Client: The target is a bacterial transposase, possibly just one domain of it, and the binder is an antibody Fv.

Target sequence: MAKRNSKTAAQQCRYYEVDNIFVYMVETYINGNFETFRRLYHELNKDARRDFMDFLLSEVEPTYWREILKQII

Starting design: VH: QVQLVQSGAEVKKPGASVKVSCKASGYTDDDYYVNWVRQAPRQGLEWMGMILVSSGNTRYAQKFKDRVTMTRDTSTSTVYMELSSLRSEDTAVYYCARNLPNSIIPVPAAYWGQGTLVTVSS VL: DIVMTQTPLSLSVTPGQPASISCRSSESLLSRFGFTKLYWYLHKPGQPPQLLIYLASNRASGVPDRFSGSGSGTDFTLKISRVEAEDVGVYYCMQSLSEPYTFGGGTKVEIK

Computed backbone of the complex, before any changes:
């Protein structure tokens, strides 16, 4: 059972059986699964959410930044 | 189709400046980087810097930072590269190139303009 | 700056035969989040460079499947399984892990 603020990125990778949870989160957004994206983000602990922000702003195309950030509100 | 069309060839004297334009067509957004890369005669490719079209934010290779300025005009979908204090070794073909569209992870310099020959001679 | 070293400097290849180009970086090209920031370009005479391979091993759209990229860390290879006349040109690797982005010195491929 997934709780808010409870998982590291590695724990989420194991739980959802993906190699890179941050790529999976961005893919979930792109596929239109906005509620799933928000749930994935909020399951992460504070450190992992910070790492997701670093990933988004350093390694993801800028075209996705504004719209993904809106989904976190 | 993504197309980048650059301004025409230029002949300059040492000490002058050159401003090369790069006009985009076929794009639906402005949240991408345009890179500038040059090639001197019989030399390899050399990255000069890049500009994020949406913000105008720039990043320059240290070698050029004191002489290069990159700007954009979002109303015409055009980016510019200006190189000042020209020397003979600045003779090169100058290319603009944009990131691959629809990629989550940036892929720099995926689509290239046709190139602009700048000749610097006394 | 990350130095990119290509070998060989040139290749002369009989049509239909394979070719292999090596690119080595002075530092690992693996990003903090697991992406290898290595790219291959072909620069044909009279044309701008064209992207062949991105993120070490992904073929760009429209690039024939006879081109493949492999490698990790600091050692990378571009292979052409059957060289054709249209493959003539200078091949460059490039890294985008750190600024300035840097290219290898190039490998000229010719048909003999």
């Amino acid at each position: 059972m997934a709780k808010r603020n409870s998982k590291t990125a590695a724990q989420q990778c194991r739980y959802y059986e993906v190699d890179n949870i941050f790529v999976y989160m961005v893919e979930t957004y792109i596929n239109g699964n906005f509620e799933t994206f928000r749930r994935l983000y909020h399951e992460l602990n504070k450190d992992a959410r910070r790492d997701f922000m670093d990933f988004l702003l350093s390694e993801v195309e800028p075209t996705y930044w504004r719209e993904i950030l809106k989904q976190i509100i | 189709q993504v197309q980048l069309v650059q301004s025409g060839a230029e002949v300059k004297k040492p000490g002058a400046s050159v401003k090369v334009s790069c006009k985009a067509s076929g794009y639906t957004d402005d949240d991408y980087y345009v890179n500038w890369v040059r090639q001197a005669p019989r030399q390899g490719l050399e990255w000069m810097g890049m500009i994020l079209v949406s913000s105008g934010n720039t990043r320059y290779a240290q070698k050029f930072k004191d002489r290069v300025t990159m700007t954009r005009d979002t109303s015409t979908s055009t980016v510019y590269m200006e190189l000042s204090s020209l020397r003979s070794e600045d003779t090169a073909v100058y290319y603009c190139a944009r990131n691959l569209p629809n990629s989550i992870i940036p892929v720099p310099a995926a689509y290239w303009g046709q190139g602009t020959l700048v000749t610097v001679s006394s | 700056d990350i130095v990119m070293t290509q070998t060989p400097l040139s290749l002369s290849v009989t049509p239909g035969q394979p070719a292999s180009i090596s690119c080595r970086s002075s530092e690992s090209l693996l990003s903090r989040f697991g992406f290898t920031k290595l790219y291959w370009y072909l620069h044909k005479p009279g044309q701008p460079p064209q992207l062949l391979i991105y993120l070490a091993s992904n073929r760009a759209s429209g690039v024939p499947d006879r081109f493949s990229g492999s490698g990790s860390g600091t050692d990378f290879t571009l292979k052409i399984s059957r060289v054709e006349a249209e493959d003539v040109g200078v091949y460059y690797c490039m890294q985008s892990l750190s600024e300035p982005y840097t290219f290898g010195g190039g490998t000229k491929v010719e048909i003999k």

What is the site like?

Consultant: It is mostly helical, with hydrophobic residues such as Val26, Ile30 and Phe55 alongside acidic Asp51, Asp54, Glu59 and Glu61. Target residues carry no prefix, while H: and L: mark the antibody's heavy and light chains, each numbered sequentially. Every structure and binding effect here is computed, not measured.

Client: What does H:L52V do? In CDR-H2, H:Leu52 rests against Pro62.

Consultant: Its predicted effect is neutral, so the starting design remains our reference, the best so far. The shorter valine loses steady contact, while H:Tyr33 trades Pro62 for a hydrogen bond to Glu61, which may compensate.

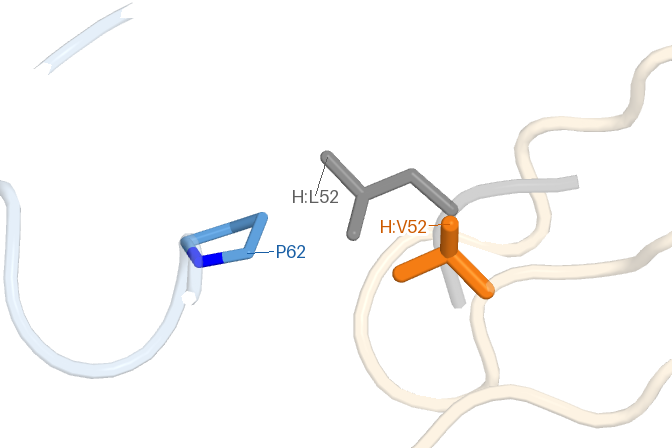
H:L52V near Pro62, with the old side chain gray, the new one orange and target residues blue. Here and below, any dashes link polar atoms that lie close in one sampled model; the text goes by what most predictions agree on, which may be fewer bonds.

Client: And H:D29H + H:I104F? H:Asp29 in CDR-H1 grazes Thr63. H:Ile104 in CDR-H3 contacts Val26, Glu27, Ile30 and Val60, and shares a backbone hydrogen bond with Glu61.

Consultant: The predicted effect is positive, and this mutant becomes the reference. The phenylalanine keeps those contacts and adds Tyr64, whereas the histidine makes no steady contact. The ring's reach is a plausible cause, but neither substitution is tested alone.

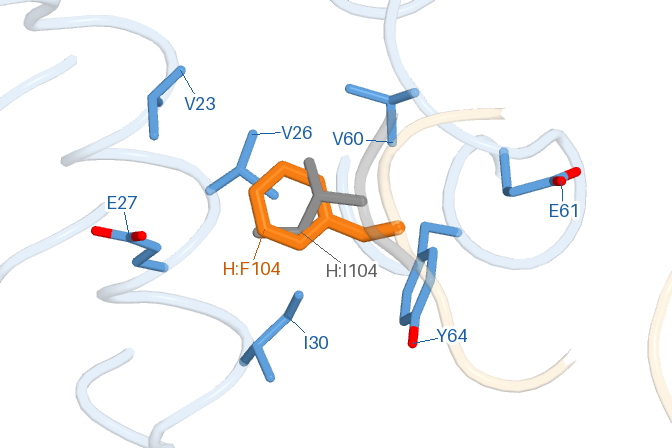
H:I104F among Val26, Glu27, Ile30, Val60, Glu61 and Tyr64.

Client: L:Ser31 in CDR-L1 hydrogen-bonds to Glu59. How does L:S31N fare?

Consultant: It is neutral in the prediction and is not kept. Asparagine makes the same hydrogen bond, which may suffice in this background.

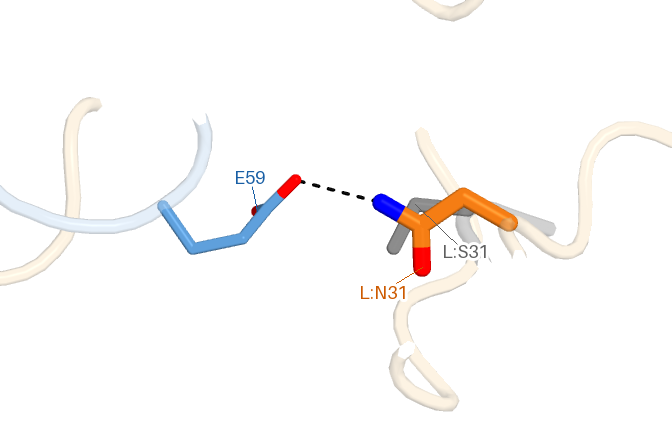
L:S31N beside Glu59.

Client: What about H:F104G + H:I105M + H:P106L? H:Phe104 covers the patch around Val26 and Tyr64, H:Ile105 brushes Glu59 and Glu61, and H:Pro106 lies along Glu59, Val60 and Glu61.

Consultant: The predicted effect is strongly negative. No reliable placement emerges, so the new contacts are unknown. Introducing glycine while removing proline could loosen CDR-H3, though the blame cannot be apportioned.

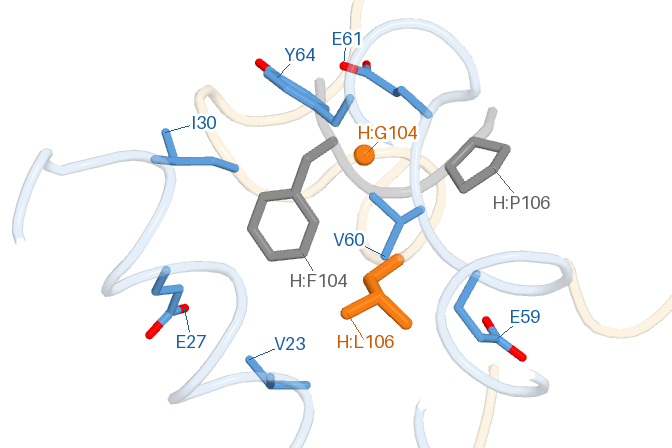
H:F104G and H:P106L with Glu27, Ile30, Glu59, Val60, Glu61 and Tyr64.

Client: Take L:R32G + L:F33L + L:K37A. L:Arg32 forms salt bridges with Asp51 and Asp54, as L:Lys37 does with Glu59. L:Phe33 touches Phe22, Asp54, Phe55 and Glu59, and its backbone bonds to Asn20.

Consultant: This has a large negative predicted effect, and the complex cannot be modelled with confidence. Removing positive charges that face an acidic surface is the likely cost.

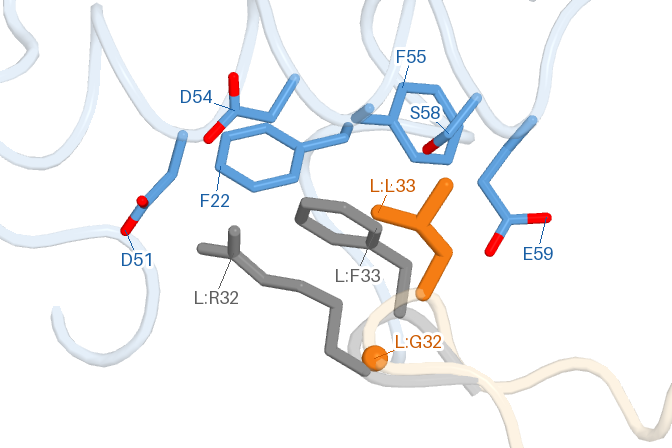
L:F33L and L:R32G, overlaid on the earlier design's pose, near Phe22, Asp51, Asp54 and Phe55.

Client: L:Phe35, also in CDR-L1, meets Val23, Phe55 and Glu59. What happens with L:F35L?

Consultant: A positive predicted effect makes this the reference. Leucine retains only Glu59, but H:Phe104 picks up Val23 while releasing Ile30 and Val60, and H:Ile105 reaches Phe55. The smaller side chain may leave CDR-H3 room to settle.

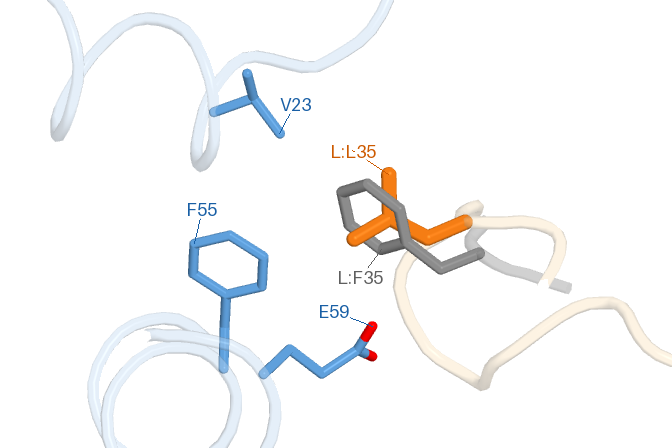
L:F35L with Val23, Phe55 and Glu59.

Client: And L:L35P, replacing that leucine against Glu59?

Consultant: Its predicted effect is sharply negative. Proline only skims Glu59, and H:Ile105 loses Phe55. Smaller is not always better: proline also restricts the backbone and may distort the loop.

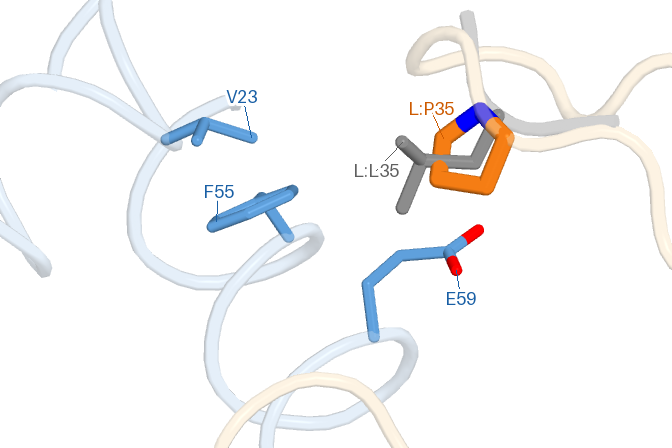
L:L35P with Val23, Phe55 and Glu59.

Client: What does L:S31N do in the current reference, where the serine still bonds to Glu59?

Consultant: This time the predicted effect is strongly negative. The hydrogen bond survives, but H:Ile105 loses Phe55 and L:Phe33 loses a contact with Asp51. Perhaps the loop accommodates asparagine less easily with L:Leu35 present, although the contacts do not clearly explain so large a drop.

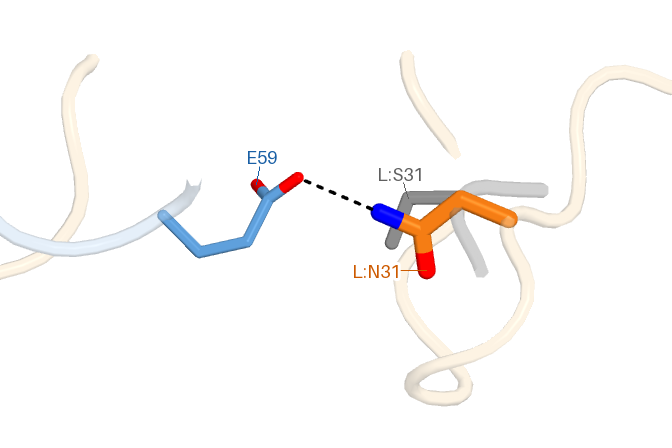
L:S31N next to Glu59.

Client: Consider H:L100F + H:F104M + L:F33M. H:Leu100 grazes Glu61. H:Phe104 contacts Val23, Val26, Glu27 and Tyr64, and L:Phe33 contacts Phe22, Phe55 and nearby acidic residues.

Consultant: Together they have a strongly negative predicted effect, with no trustworthy bound structure. Swapping rigid rings for flexible methionines may weaken packing, or the added bulk at H:100 may crowd the loop.

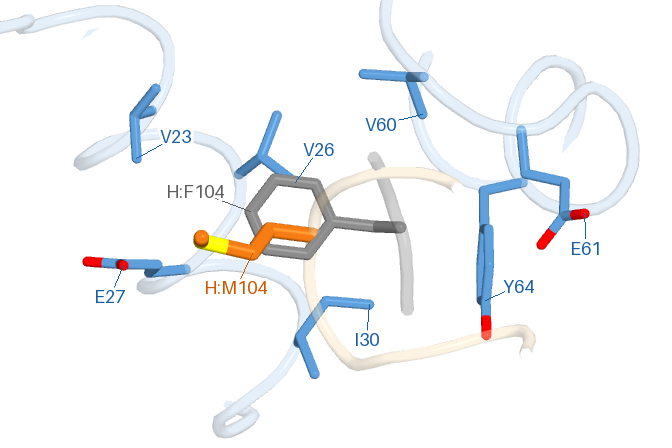
H:F104M among Val23, Val26, Glu27, Glu61 and Tyr64.

Client: How about H:P106I + H:A110G + L:E99D? H:Pro106 lies along Glu59 to Glu61, while H:Ala110 in CDR-H3 and L:Glu99 in CDR-L3 have no steady target contact.

Consultant: The predicted effect is positive, and all three enter the reference. Isoleucine keeps proline's contacts, reaches Pro62 and forms a backbone hydrogen bond with Glu59, plausibly through the amide hydrogen that proline lacks. H:Asp31 also gains a backbone bond with Thr63, H:Tyr33 meets Pro62, and H:Leu52 meets Trp65. The other two substitutions stay off the target but could contribute indirectly.

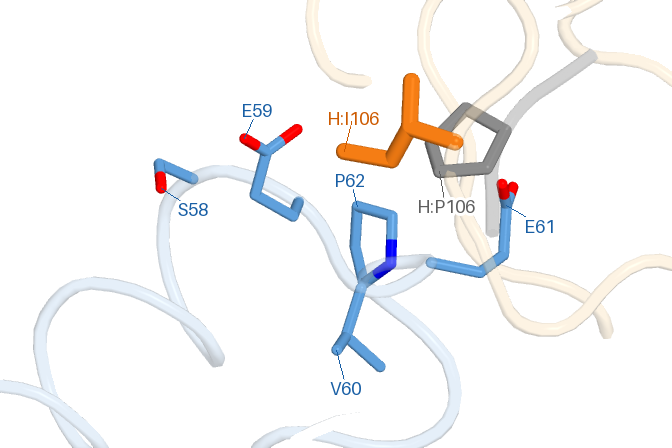
H:P106I along Ser58, Glu59, Val60, Glu61 and Pro62.

Client: What of L:F33L alone? The ring touches Phe22, Asp51, Asp54, Phe55 and Glu59.

Consultant: The predicted effect is neutral, so phenylalanine stays. Leucine gives up Phe22 and Glu59 but keeps the rest, along with the backbone bond to Asn20. The ring seems dispensable, which points toward the lost charges in the earlier light-chain triple mutant.

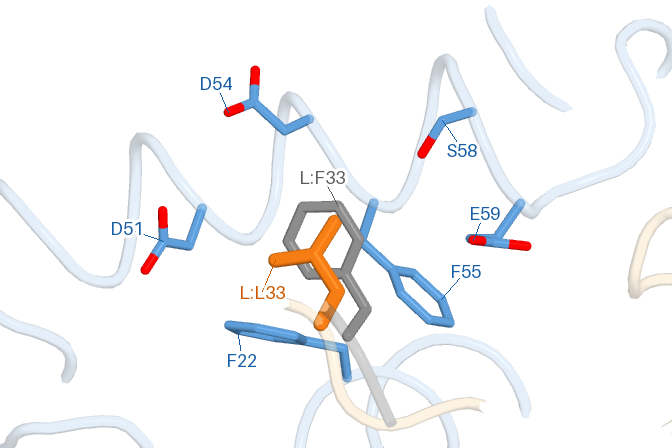
L:F33L with Phe22, Asp51, Asp54, Phe55 and Glu59.

Client: And H:Y32L + L:R32H + L:L35Y? H:Tyr32 brushes Glu61 and Pro62, L:Arg32 pairs with Asp51 and Asp54, and L:Leu35 sits against Glu59.

Consultant: Here the predicted effect is strongly negative. Histidine loses the salt bridges, and H:Leu32 remains peripheral. Tyrosine adds Phe55, but H:Phe104 loses Val23. Lost charge pairing and renewed bulk at L:35 may both matter.

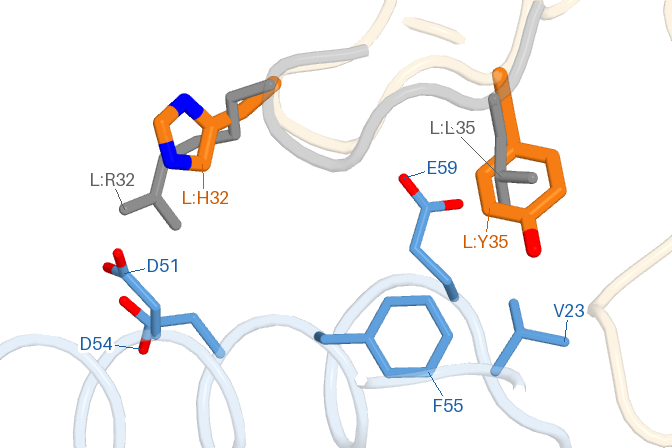
L:L35Y and L:R32H with Val23, Asp51, Asp54, Phe55 and Glu59.

Client: What about H:F104L + L:S31T? The phenylalanine now contacts Val23, Val26, Glu27, Ile30 and Tyr64, and the serine bonds to Glu59.

Consultant: The pair has a negative predicted effect. Leucine keeps that patch except Val23, while threonine loses the hydrogen bond and L:Phe33 slips off Glu59. Threonine's branching may fit poorly, but its share is not isolated.

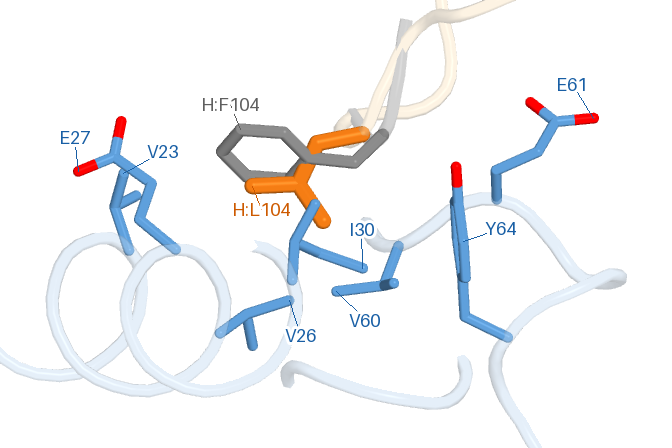
H:F104L among Val23, Val26, Glu27, Ile30 and Tyr64.

Client: On the same patch, what does H:F104Y do?

Consultant: It comes out neutral in the prediction, leaving the reference unchanged. Tyrosine gains a hydrogen bond to Glu27 and loses Val23, possibly an even trade.

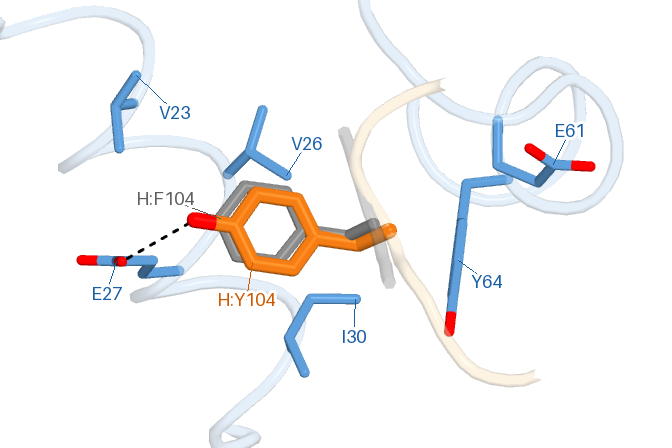
H:F104Y among Val23, Val26, Glu27, Ile30 and Tyr64.

Client: And H:F104P, replacing that same phenylalanine?

Consultant: The predicted effect is again neutral, and phenylalanine stays. Proline keeps only Ile30 and the backbone bond with Glu61. Its rigidity may offset the lost packing, suggesting that loop shape matters here as well as side-chain size.

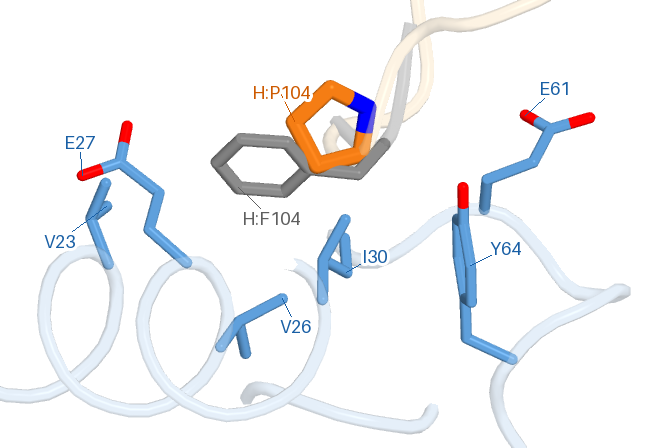
H:F104P with Val26, Ile30, Glu61 and Tyr64.

Client: How does H:Y33E + L:R32K fare? H:Tyr33 leans on Pro62, and L:Arg32 bridges Asp51 and Asp54.

Consultant: Its predicted effect is negative. Neither new residue holds a steady contact, H:Asp31 and H:Leu52 lose Pro62, and the backbone bond with Thr63 goes. Lysine may lack arginine's reach, and glutamate may be repelled by the acidic site. Either could be responsible.

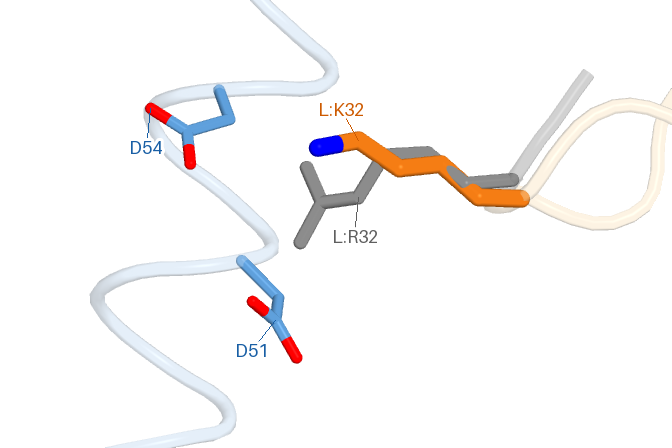
L:R32K with Asp51 and Asp54.

Client: Which design is best overall?

Consultant: The one carrying H:D29H + H:I104F + H:P106I + H:A110G + L:F35L + L:E99D. Against the start, their combined predicted effect is strongly positive, and the interface is modelled with confidence.

Final design: VH: QVQLVQSGAEVKKPGASVKVSCKASGYTHDDYYVNWVRQAPRQGLEWMGMILVSSGNTRYAQKFKDRVTMTRDTSTSTVYMELSSLRSEDTAVYYCARNLPNSFIIVPAGYWGQGTLVTVSS VL: DIVMTQTPLSLSVTPGQPASISCRSSESLLSRFGLTKLYWYLHKPGQPPQLLIYLASNRASGVPDRFSGSGSGTDFTLKISRVEAEDVGVYYCMQSLSDPYTFGGGTKVEIK

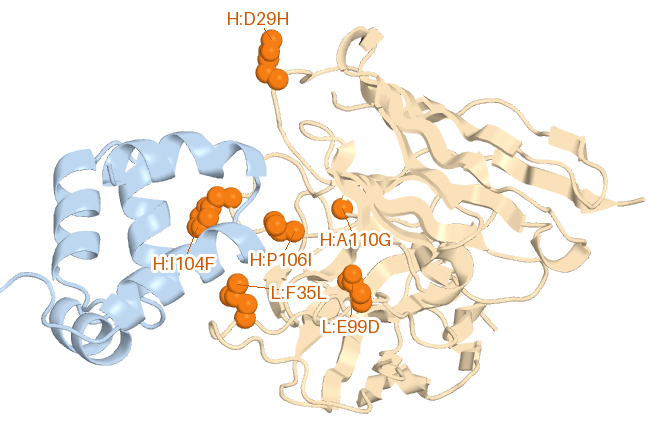
The final complex, with the target pale blue, the binder pale orange and side chains that differ from the start as orange spheres.

Client: So what does this target want from a binder?

Consultant: The predictions favor positive charges facing its acidic residues: L:Arg32 at Asp51 and Asp54, and L:Lys37 at Glu59, supported by the small hydrogen-bonding L:Ser31. Nearby, they favor phenylalanine or leucine at L:33 and leucine at L:35.

In the heavy chain, they favor backbone hydrogen bonds from H:104 to Glu61 and from H:Ile106 to Glu59, with H:Ile105 against Phe55 and H:Tyr33 and H:Leu52 around Pro62. Phenylalanine, tyrosine and proline serve about equally at H:104.

They argue against proline at L:35, and against asparagine at L:31 once L:Leu35 is present. Replacing L:Arg32 or rewriting H:104 to H:106 all at once also looks unfavorable, though that evidence comes only from combined substitutions.